User: The target is a thioesterase domain-containing protein from bacteria, possibly one domain of a longer chain. The binder is an antibody Fv, and residues are counted straight along each chain shown, not in an antibody numbering scheme.

Target: MSSPLGGRLEYDLQKIVEGWGGERQRPEALIVGFHTQGTLPPLYWCCQGRDELLPLVELMGVERPIYAMRSLSQLVKRPQRDNPALAARYVDEILQLQPEGPYYVGGFSEGGRIAHH
Starting VH and VL: VH: EVQLVQSGAEVKKPGESLKISCKGSGYRFDWFSIGWVRQMPGKGLEWMGVIYPEDSYTRYSPSFQGQVTISADKSISTAYLQWSSLKASDTAMYYCAREDDIDLPELDYEDIDVWGKGTTVTVSS VL: QSVLTQPPSASGTPGQRVTISCSGSSSNIGGNYVYWYQQLPGTAPKLFIYRNNQRPSGVPDRFSGSKSGTSASLAISGLRSEDEADYYCAARDSSLEVSVFGTGTKVTVL

Where does the binder sit, and how solid is the evidence?

Advisor: It sits on the target's first helix, roughly Gly7 to Ile16, and on the neighbouring stretch from Arg70 to Arg81. The surface mixes greasy residues (Leu9, Leu13, Ile16, Leu72, Leu75) with positive ones (Arg8, Lys15, Arg70, Lys77, Arg78, Arg81). In the starting model, VH CDR-H3 supplies much of the contact: Leu104 rests on Ile16, Leu72 and Leu75, while Glu106 forms a salt bridge with Arg70. Every structure and binding effect discussed here is a computer prediction; none of these antibodies has been made or tested.

User: The first variant carries VH Pro105Asp, in CDR-H3, and VL Glu97Thr, in CDR-L3. Is its predicted binding lower or higher?

Advisor: Lower, by prediction, so the starting design remains the current lead. There, VH Pro105 only grazes the target's Arg70 and Leu75. VL Glu97 does more, lying against Arg78, Pro79 and Gln80, with its side chain hydrogen-bonded to the backbone of Gln80. The model can't place either replacement dependably. Losing Glu97's negative charge beside Arg78 may contribute, but the two edits can't be separated.

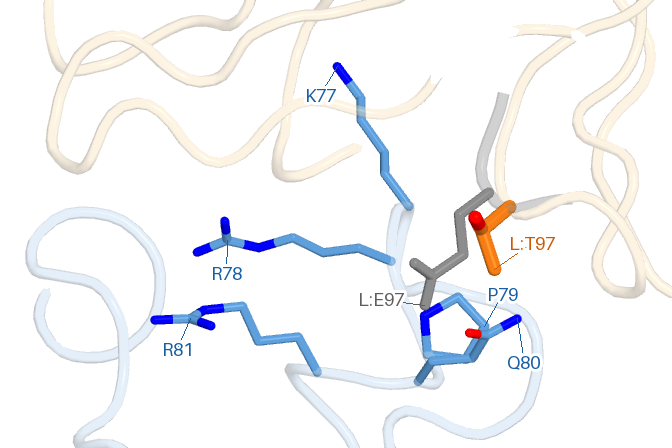
VL Glu97Thr near target residues Lys77, Arg78, Pro79, Gln80 and Arg81, with the variant laid onto the earlier design's pose; the old side chain is gray, the new one orange and the target blue. Only one of the repeated predictions is pictured each time, with dashes for its possible hydrogen bonds; the text goes by what most predictions agree on, which may be fewer bonds.

User: Next come VH Trp31Asp, in CDR-H1, and VH Leu104Gly, in CDR-H3. How do they change predicted binding?

Advisor: They are expected to erode it, and the current lead stays. VH Trp31 covers the target's Arg8 and Tyr11; Asp31 keeps only Arg8. Leu104 gives up Ile16 and Leu72, leaving Gly104 with a glancing touch on Leu75. Nearby, VH Ile102 picks up Leu75 and Asp103 picks up Lys77. The likely cost is lost nonpolar and aromatic bulk, though the pair doesn't show which edit matters more.

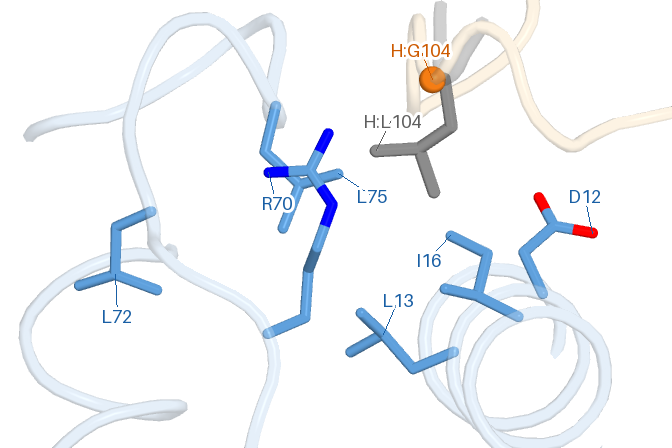
VH Leu104Gly near target residues Asp12, Leu13, Ile16, Arg70, Leu72 and Leu75.

User: VH Glu99Trp, in CDR-H3, is paired with VL Arg92Glu, in CDR-L3. An improvement or a liability?

Advisor: A liability, according to the model; the lead is unchanged. VH Glu99 hydrogen-bonds to Lys77 through its own backbone, whereas Trp99 finds no steady contact. VL Arg92 lies on Lys77 despite their like charges, and Glu92, though oppositely charged, only skims it. VH Tyr52 and Asp100 gain new interactions with Lys77, but Ile102 leaves Leu9 and Leu104 leaves Ile16. That lost nonpolar contact may outweigh the gains.

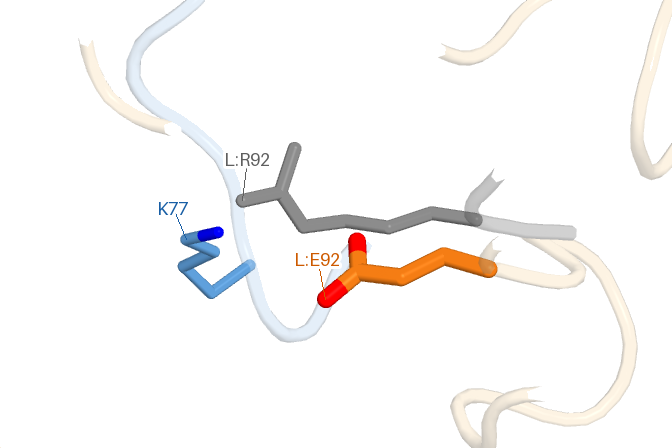
VL Arg92Glu near target residue Lys77.

User: Now VH Tyr52Asn, in CDR-H2, with VL Ser94Ala, in CDR-L3. Does the design look improved?

Advisor: It appears not; predicted binding is about the same, and the lead stands. VH Tyr52 rests on the target's Arg78, while Asn52 just brushes Arg78 and Arg81. VL Ser94 has a marginal touch on Pro79 and Gln80, and Ala94 has nothing steady. VH Glu54 also loses its hydrogen bond to the backbone of Gly7. Against that, VH Trp31 reaches Gly7, Glu99 forms a salt bridge with Lys77, and Pro105 meets Leu75. Gains and losses may simply cancel.

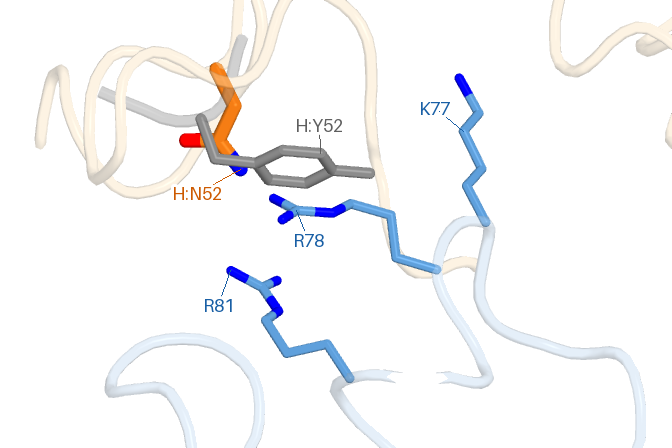
VH Tyr52Asn near target residues Lys77, Arg78 and Arg81.

User: VH Thr58Ile, also in CDR-H2, is tried alone. Higher or lower?

Advisor: Neither; the prediction is essentially unchanged, and the lead keeps Thr58. Neither Thr58 nor Ile58 makes steady contact with the target, so a swap from polar to greasy has little to act on here.

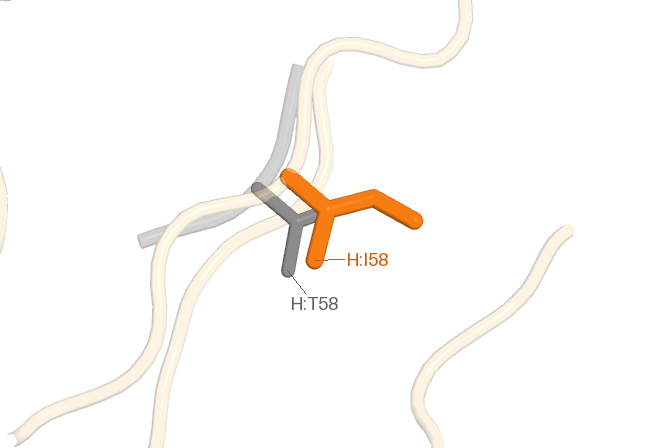
VH Thr58Ile, with no target residue close enough to be drawn.

User: The same VH Thr58Ile returns, this time with VH Leu104Phe in CDR-H3. What happens to predicted binding?

Advisor: It is boosted, and this variant becomes the current lead, carrying both edits forward. Leu104 touches Ile16, Leu72 and Leu75; Phe104 keeps those and adds Leu9, Asp12, Leu13 and Arg70. Its larger, aromatic side chain probably fills this greasy patch better. Since Thr58Ile alone is neutral, the gain points to Phe104. Nearby, VH Glu99 gains a salt bridge with Lys77, Ile102 reaches Arg8 and Pro105 reaches Leu75.

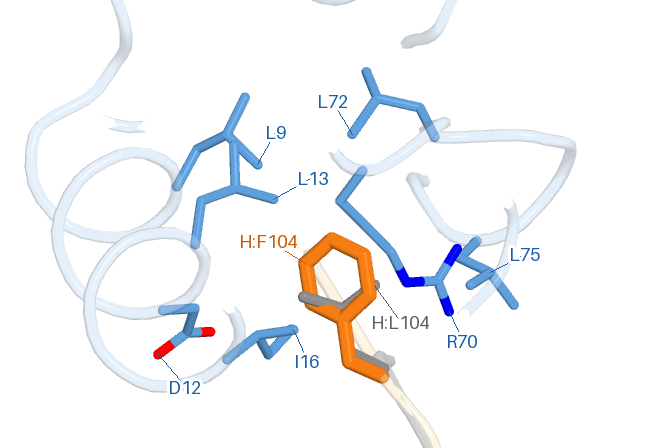
VH Leu104Phe near target residues Leu9, Asp12, Leu13, Ile16, Arg70, Leu72 and Leu75.

User: On that lead, does VH Asp101Glu, in CDR-H3, improve binding or harm it?

Advisor: Neither; it is predicted to be neutral, so Asp101 stays. Asp101 and the target's Lys77 hydrogen-bond backbone to backbone, and Glu101 keeps that link. Both side chains are acidic, and the added length appears to bring nothing.

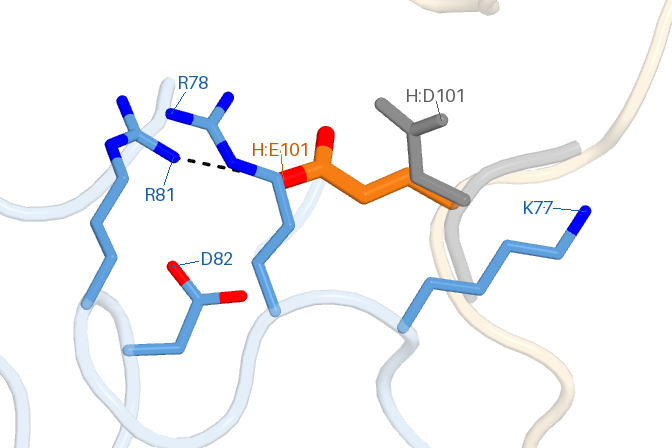
VH Asp101Glu near target residues Lys77, Arg78, Arg81 and Asp82.

User: Then VH Asp55Gly, in CDR-H2, with VH Leu107Phe, in CDR-H3. Is the lead improved?

Advisor: It appears not; binding is predicted to worsen, and the lead holds. VH Asp55 makes salt bridges with Arg78 and Arg81, and Gly55 contacts nothing steadily. Phe107 keeps Leu107's contacts with Asp12 and Ile16 and adds Lys15. VL Glu97 gains contact with Gln80. Loss of Asp55's charge is the likelier cost, but Phe107 isn't cleared, because the two arrive together.

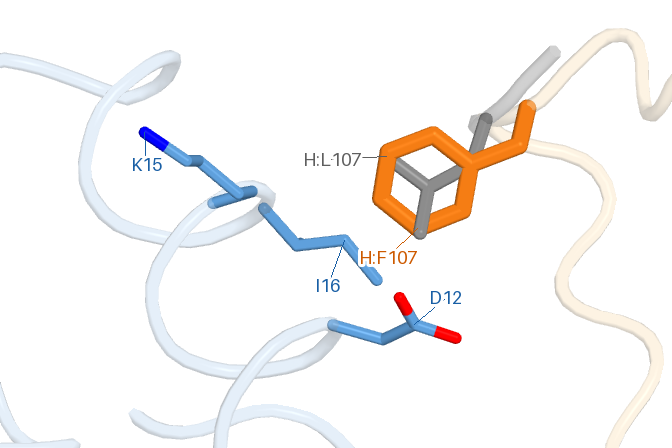
VH Leu107Phe near target residues Asp12, Lys15 and Ile16.

User: VH Trp31Val, in CDR-H1, joins VH Phe104Glu, in CDR-H3. Higher or lower?

Advisor: Much lower, by prediction; the lead keeps Trp31 and Phe104. Val31 still meets Arg8 but loses Tyr11. Glu104 gains a salt bridge with Arg70, yet of Phe104's nonpolar partners it keeps only Ile16 and Leu75. Three other VH salt bridges vanish: Glu54 with Arg81, Glu99 with Lys77, and Asp100 with Arg8. VH Glu106 finds new partners in Trp20, Gly49 and Arg50. A charged group probably suits the greasy patch poorly, though Val31 may share the blame.

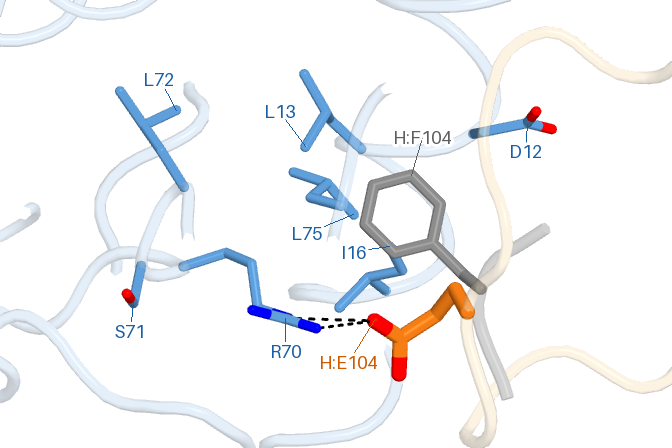
VH Phe104Glu near target residues Asp12, Leu13, Ile16, Arg70, Ser71, Leu72 and Leu75.

User: Two CDR-H3 edits follow, VH Asp103Asn and VH Phe104Tyr. How do they change binding?

Advisor: The model expects them to erode it, so the lead is unchanged. Asp103 shares a backbone-to-backbone hydrogen bond with Leu75; Asn103 only skims Leu75, Val76 and Lys77. Tyr104 retains Ile16 alone from Phe104's broad set of contacts. Salt bridges from VH Glu54 to Arg81 and Glu99 to Lys77 go too, as does Asp101's backbone link to Lys77. Tyrosine's added polarity may fit poorly here, but Asn103 could also be responsible.

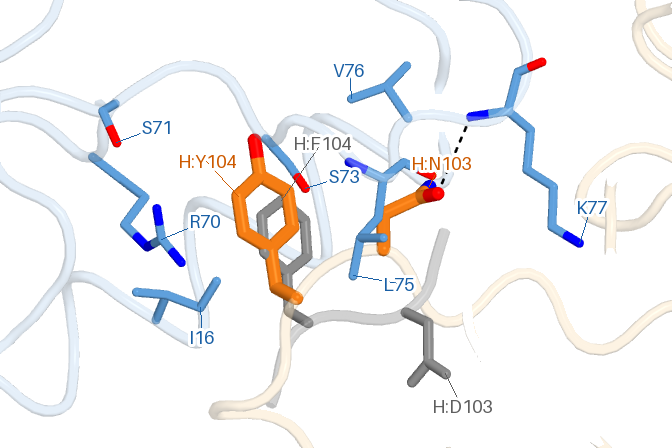
VH Phe104Tyr and Asp103Asn near target residues Ile16, Arg70, Ser71, Ser73, Leu75, Val76 and Lys77.

User: VH Leu107Pro, in CDR-H3, comes alone. Improvement or liability?

Advisor: A predicted liability; Leu107 stays in the lead. Pro107 still touches Asp12 and Ile16, so contacts at the position itself don't explain the drop. The visible losses are next door: VH Glu99 drops its salt bridge with Lys77, Ile102 leaves Val76, and Pro105 leaves Leu75.

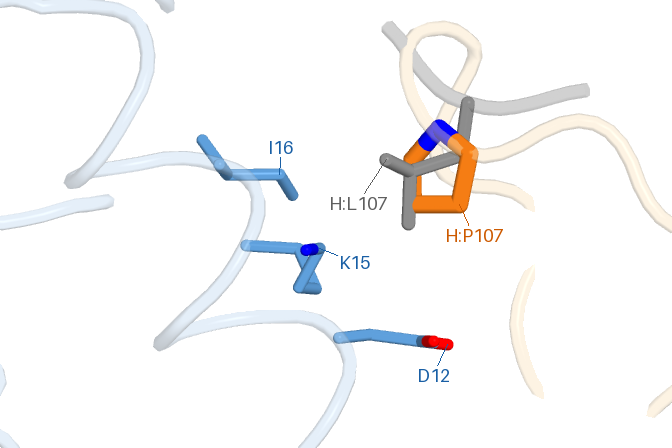
VH Leu107Pro near target residues Asp12, Lys15 and Ile16.

User: What about VH Trp31His, in CDR-H1, with VH Pro105Tyr, in CDR-H3? Is the lead improved?

Advisor: It appears not; predicted binding worsens, and neither edit is kept. His31 holds Arg8 and adds Gly7 but gives up Tyr11. Pro105 rests on Leu75, while Tyr105 merely grazes Gln48, Gly49 and Arg70. Histidine's smaller ring may cover the helix less well, but the edits aren't separated.

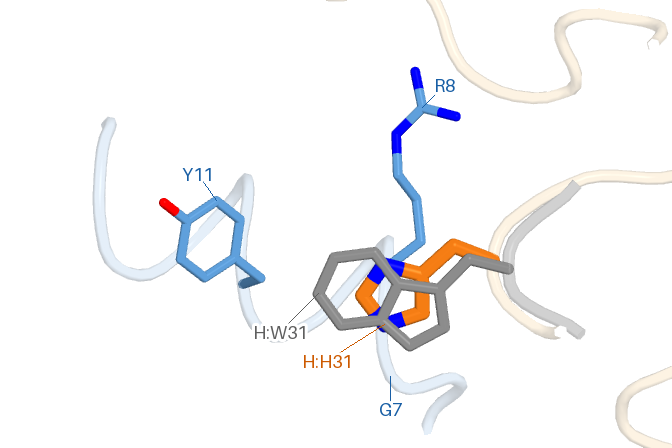
VH Trp31His near target residues Gly7, Arg8 and Tyr11.

User: VH Tyr52Glu, in CDR-H2, comes with VH Phe104Asn, in CDR-H3. Higher or lower?

Advisor: Lower, the model suggests, and the lead stands. Glu52 gains salt bridges with Lys77 and Arg78. Asn104 hydrogen-bonds to the backbone of Gln74 but, of all Phe104's partners, keeps only Leu75. VH Asp101 gains a salt bridge with Lys77, while Glu54 loses Arg81 and Glu99 loses Lys77. The small, polar Asn104 probably gives up more in the greasy patch than the new charge pairs return.

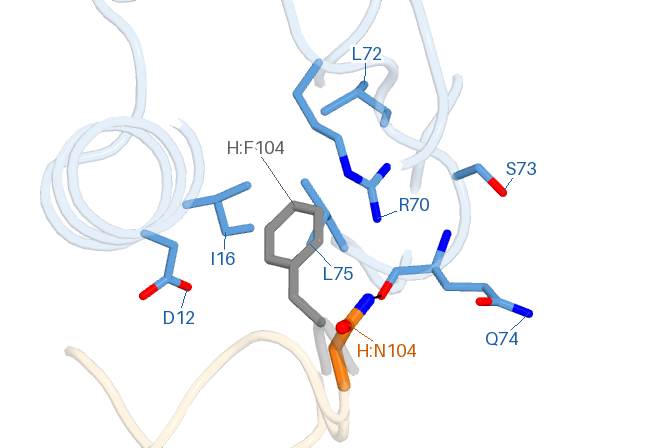
VH Phe104Asn near target residues Asp12, Ile16, Arg70, Leu72, Ser73, Gln74 and Leu75.

User: VL Arg92Trp, in CDR-L3, is tried alone. What is its effect?

Advisor: It is predicted to boost binding, and the lead now carries VL Trp92. Arg92 lies on Lys77 and hydrogen-bonds to its backbone; Trp92 gives up that bond but still covers Lys77. VH Glu99's salt bridge with Lys77 and Ile102's contact with Arg8 are lost, so contact counts alone don't explain the gain. A plausible reason is that a broad aromatic surface replaces a like charge beside Lys77.

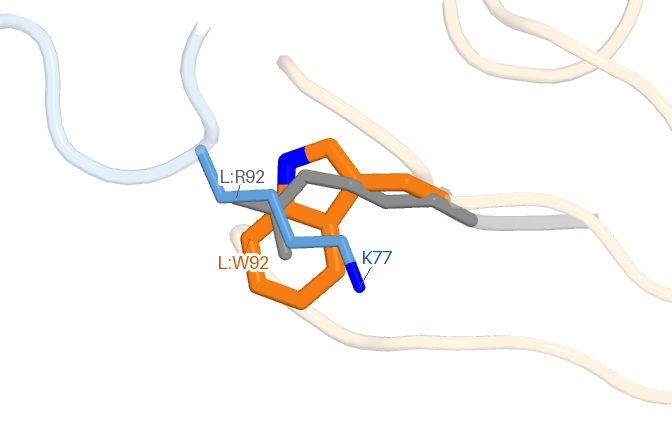
VL Arg92Trp near target residue Lys77.

User: Last, VH Tyr57Leu, in CDR-H2, with VH Asp101Asn, in CDR-H3. Improvement or liability?

Advisor: An improvement, by prediction, and both edits are carried forward. Leu57 rests on Arg78 just as Tyr57 does, and Asn101 keeps the backbone-to-backbone hydrogen bond with Lys77. The one clear addition is VH Glu99's salt bridge with Lys77. Asn101 removes a negative charge close to Glu99, but whether that matters is unclear, and neither edit can claim the credit.

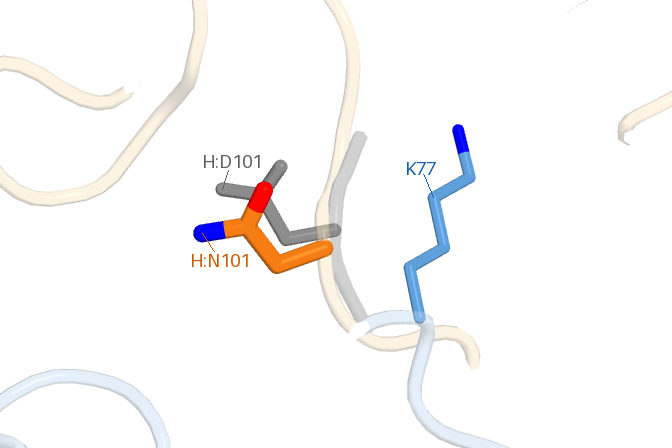
VH Asp101Asn near target residue Lys77.

User: Which design ends up best?

Advisor: This last one, with VH Tyr57Leu, Thr58Ile, Asp101Asn and Leu104Phe plus VL Arg92Trp. Its predicted binding is far better than the starting design's.

Final VH and VL: VH: EVQLVQSGAEVKKPGESLKISCKGSGYRFDWFSIGWVRQMPGKGLEWMGVIYPEDSLIRYSPSFQGQVTISADKSISTAYLQWSSLKASDTAMYYCAREDNIDFPELDYEDIDVWGKGTTVTVSS VL: QSVLTQPPSASGTPGQRVTISCSGSSSNIGGNYVYWYQQLPGTAPKLFIYRNNQRPSGVPDRFSGSKSGTSASLAISGLRSEDEADYYCAAWDSSLEVSVFGTGTKVTVL

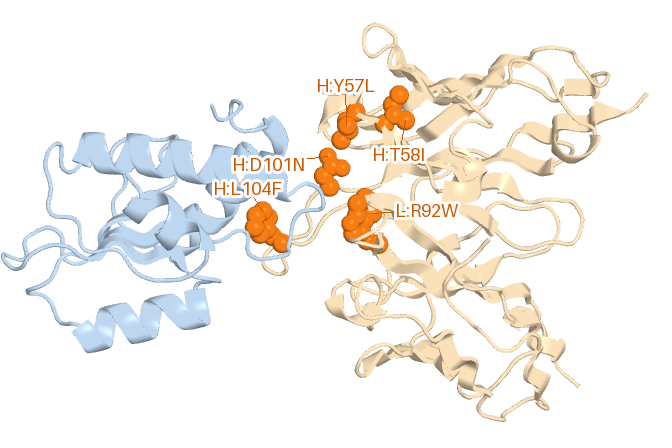
The whole final complex, with the target pale blue, the binder pale orange and the side chains that differ from the start shown as orange spheres.

User: So what does this target want from a binder?

Advisor: Above all, the predictions favor a large, nonpolar aromatic at VH 104, set among Leu9, Leu13, Ile16, Leu72 and Leu75. Phe does best there; Gly, Glu, Tyr and Asn all appear in weaker variants, though each comes with a second edit. At VH 31, Trp over Arg8 and Tyr11 looks worth keeping, since Asp, Val and His each fall in losing pairs. VH 107 favors Leu: Pro alone is a liability, and Phe is unproven.

Around the positive rim, acidic side chains suit the site: VH Asp55 and Glu54 facing Arg78 and Arg81, Glu99 facing Lys77, and Glu106 facing Arg70. Removing Asp55 probably costs binding, though that test is paired. Over Lys77, VL 92 favors Trp to Arg, while Glu fares poorly in a paired variant. VH 101 tolerates Glu and accepts Asn, probably because its backbone does the bonding. VH 58 touches nothing and matters little by itself.

What to avoid is putting charge or polarity into the greasy patch, even when it earns a new salt bridge, or trimming the bulk that fills it.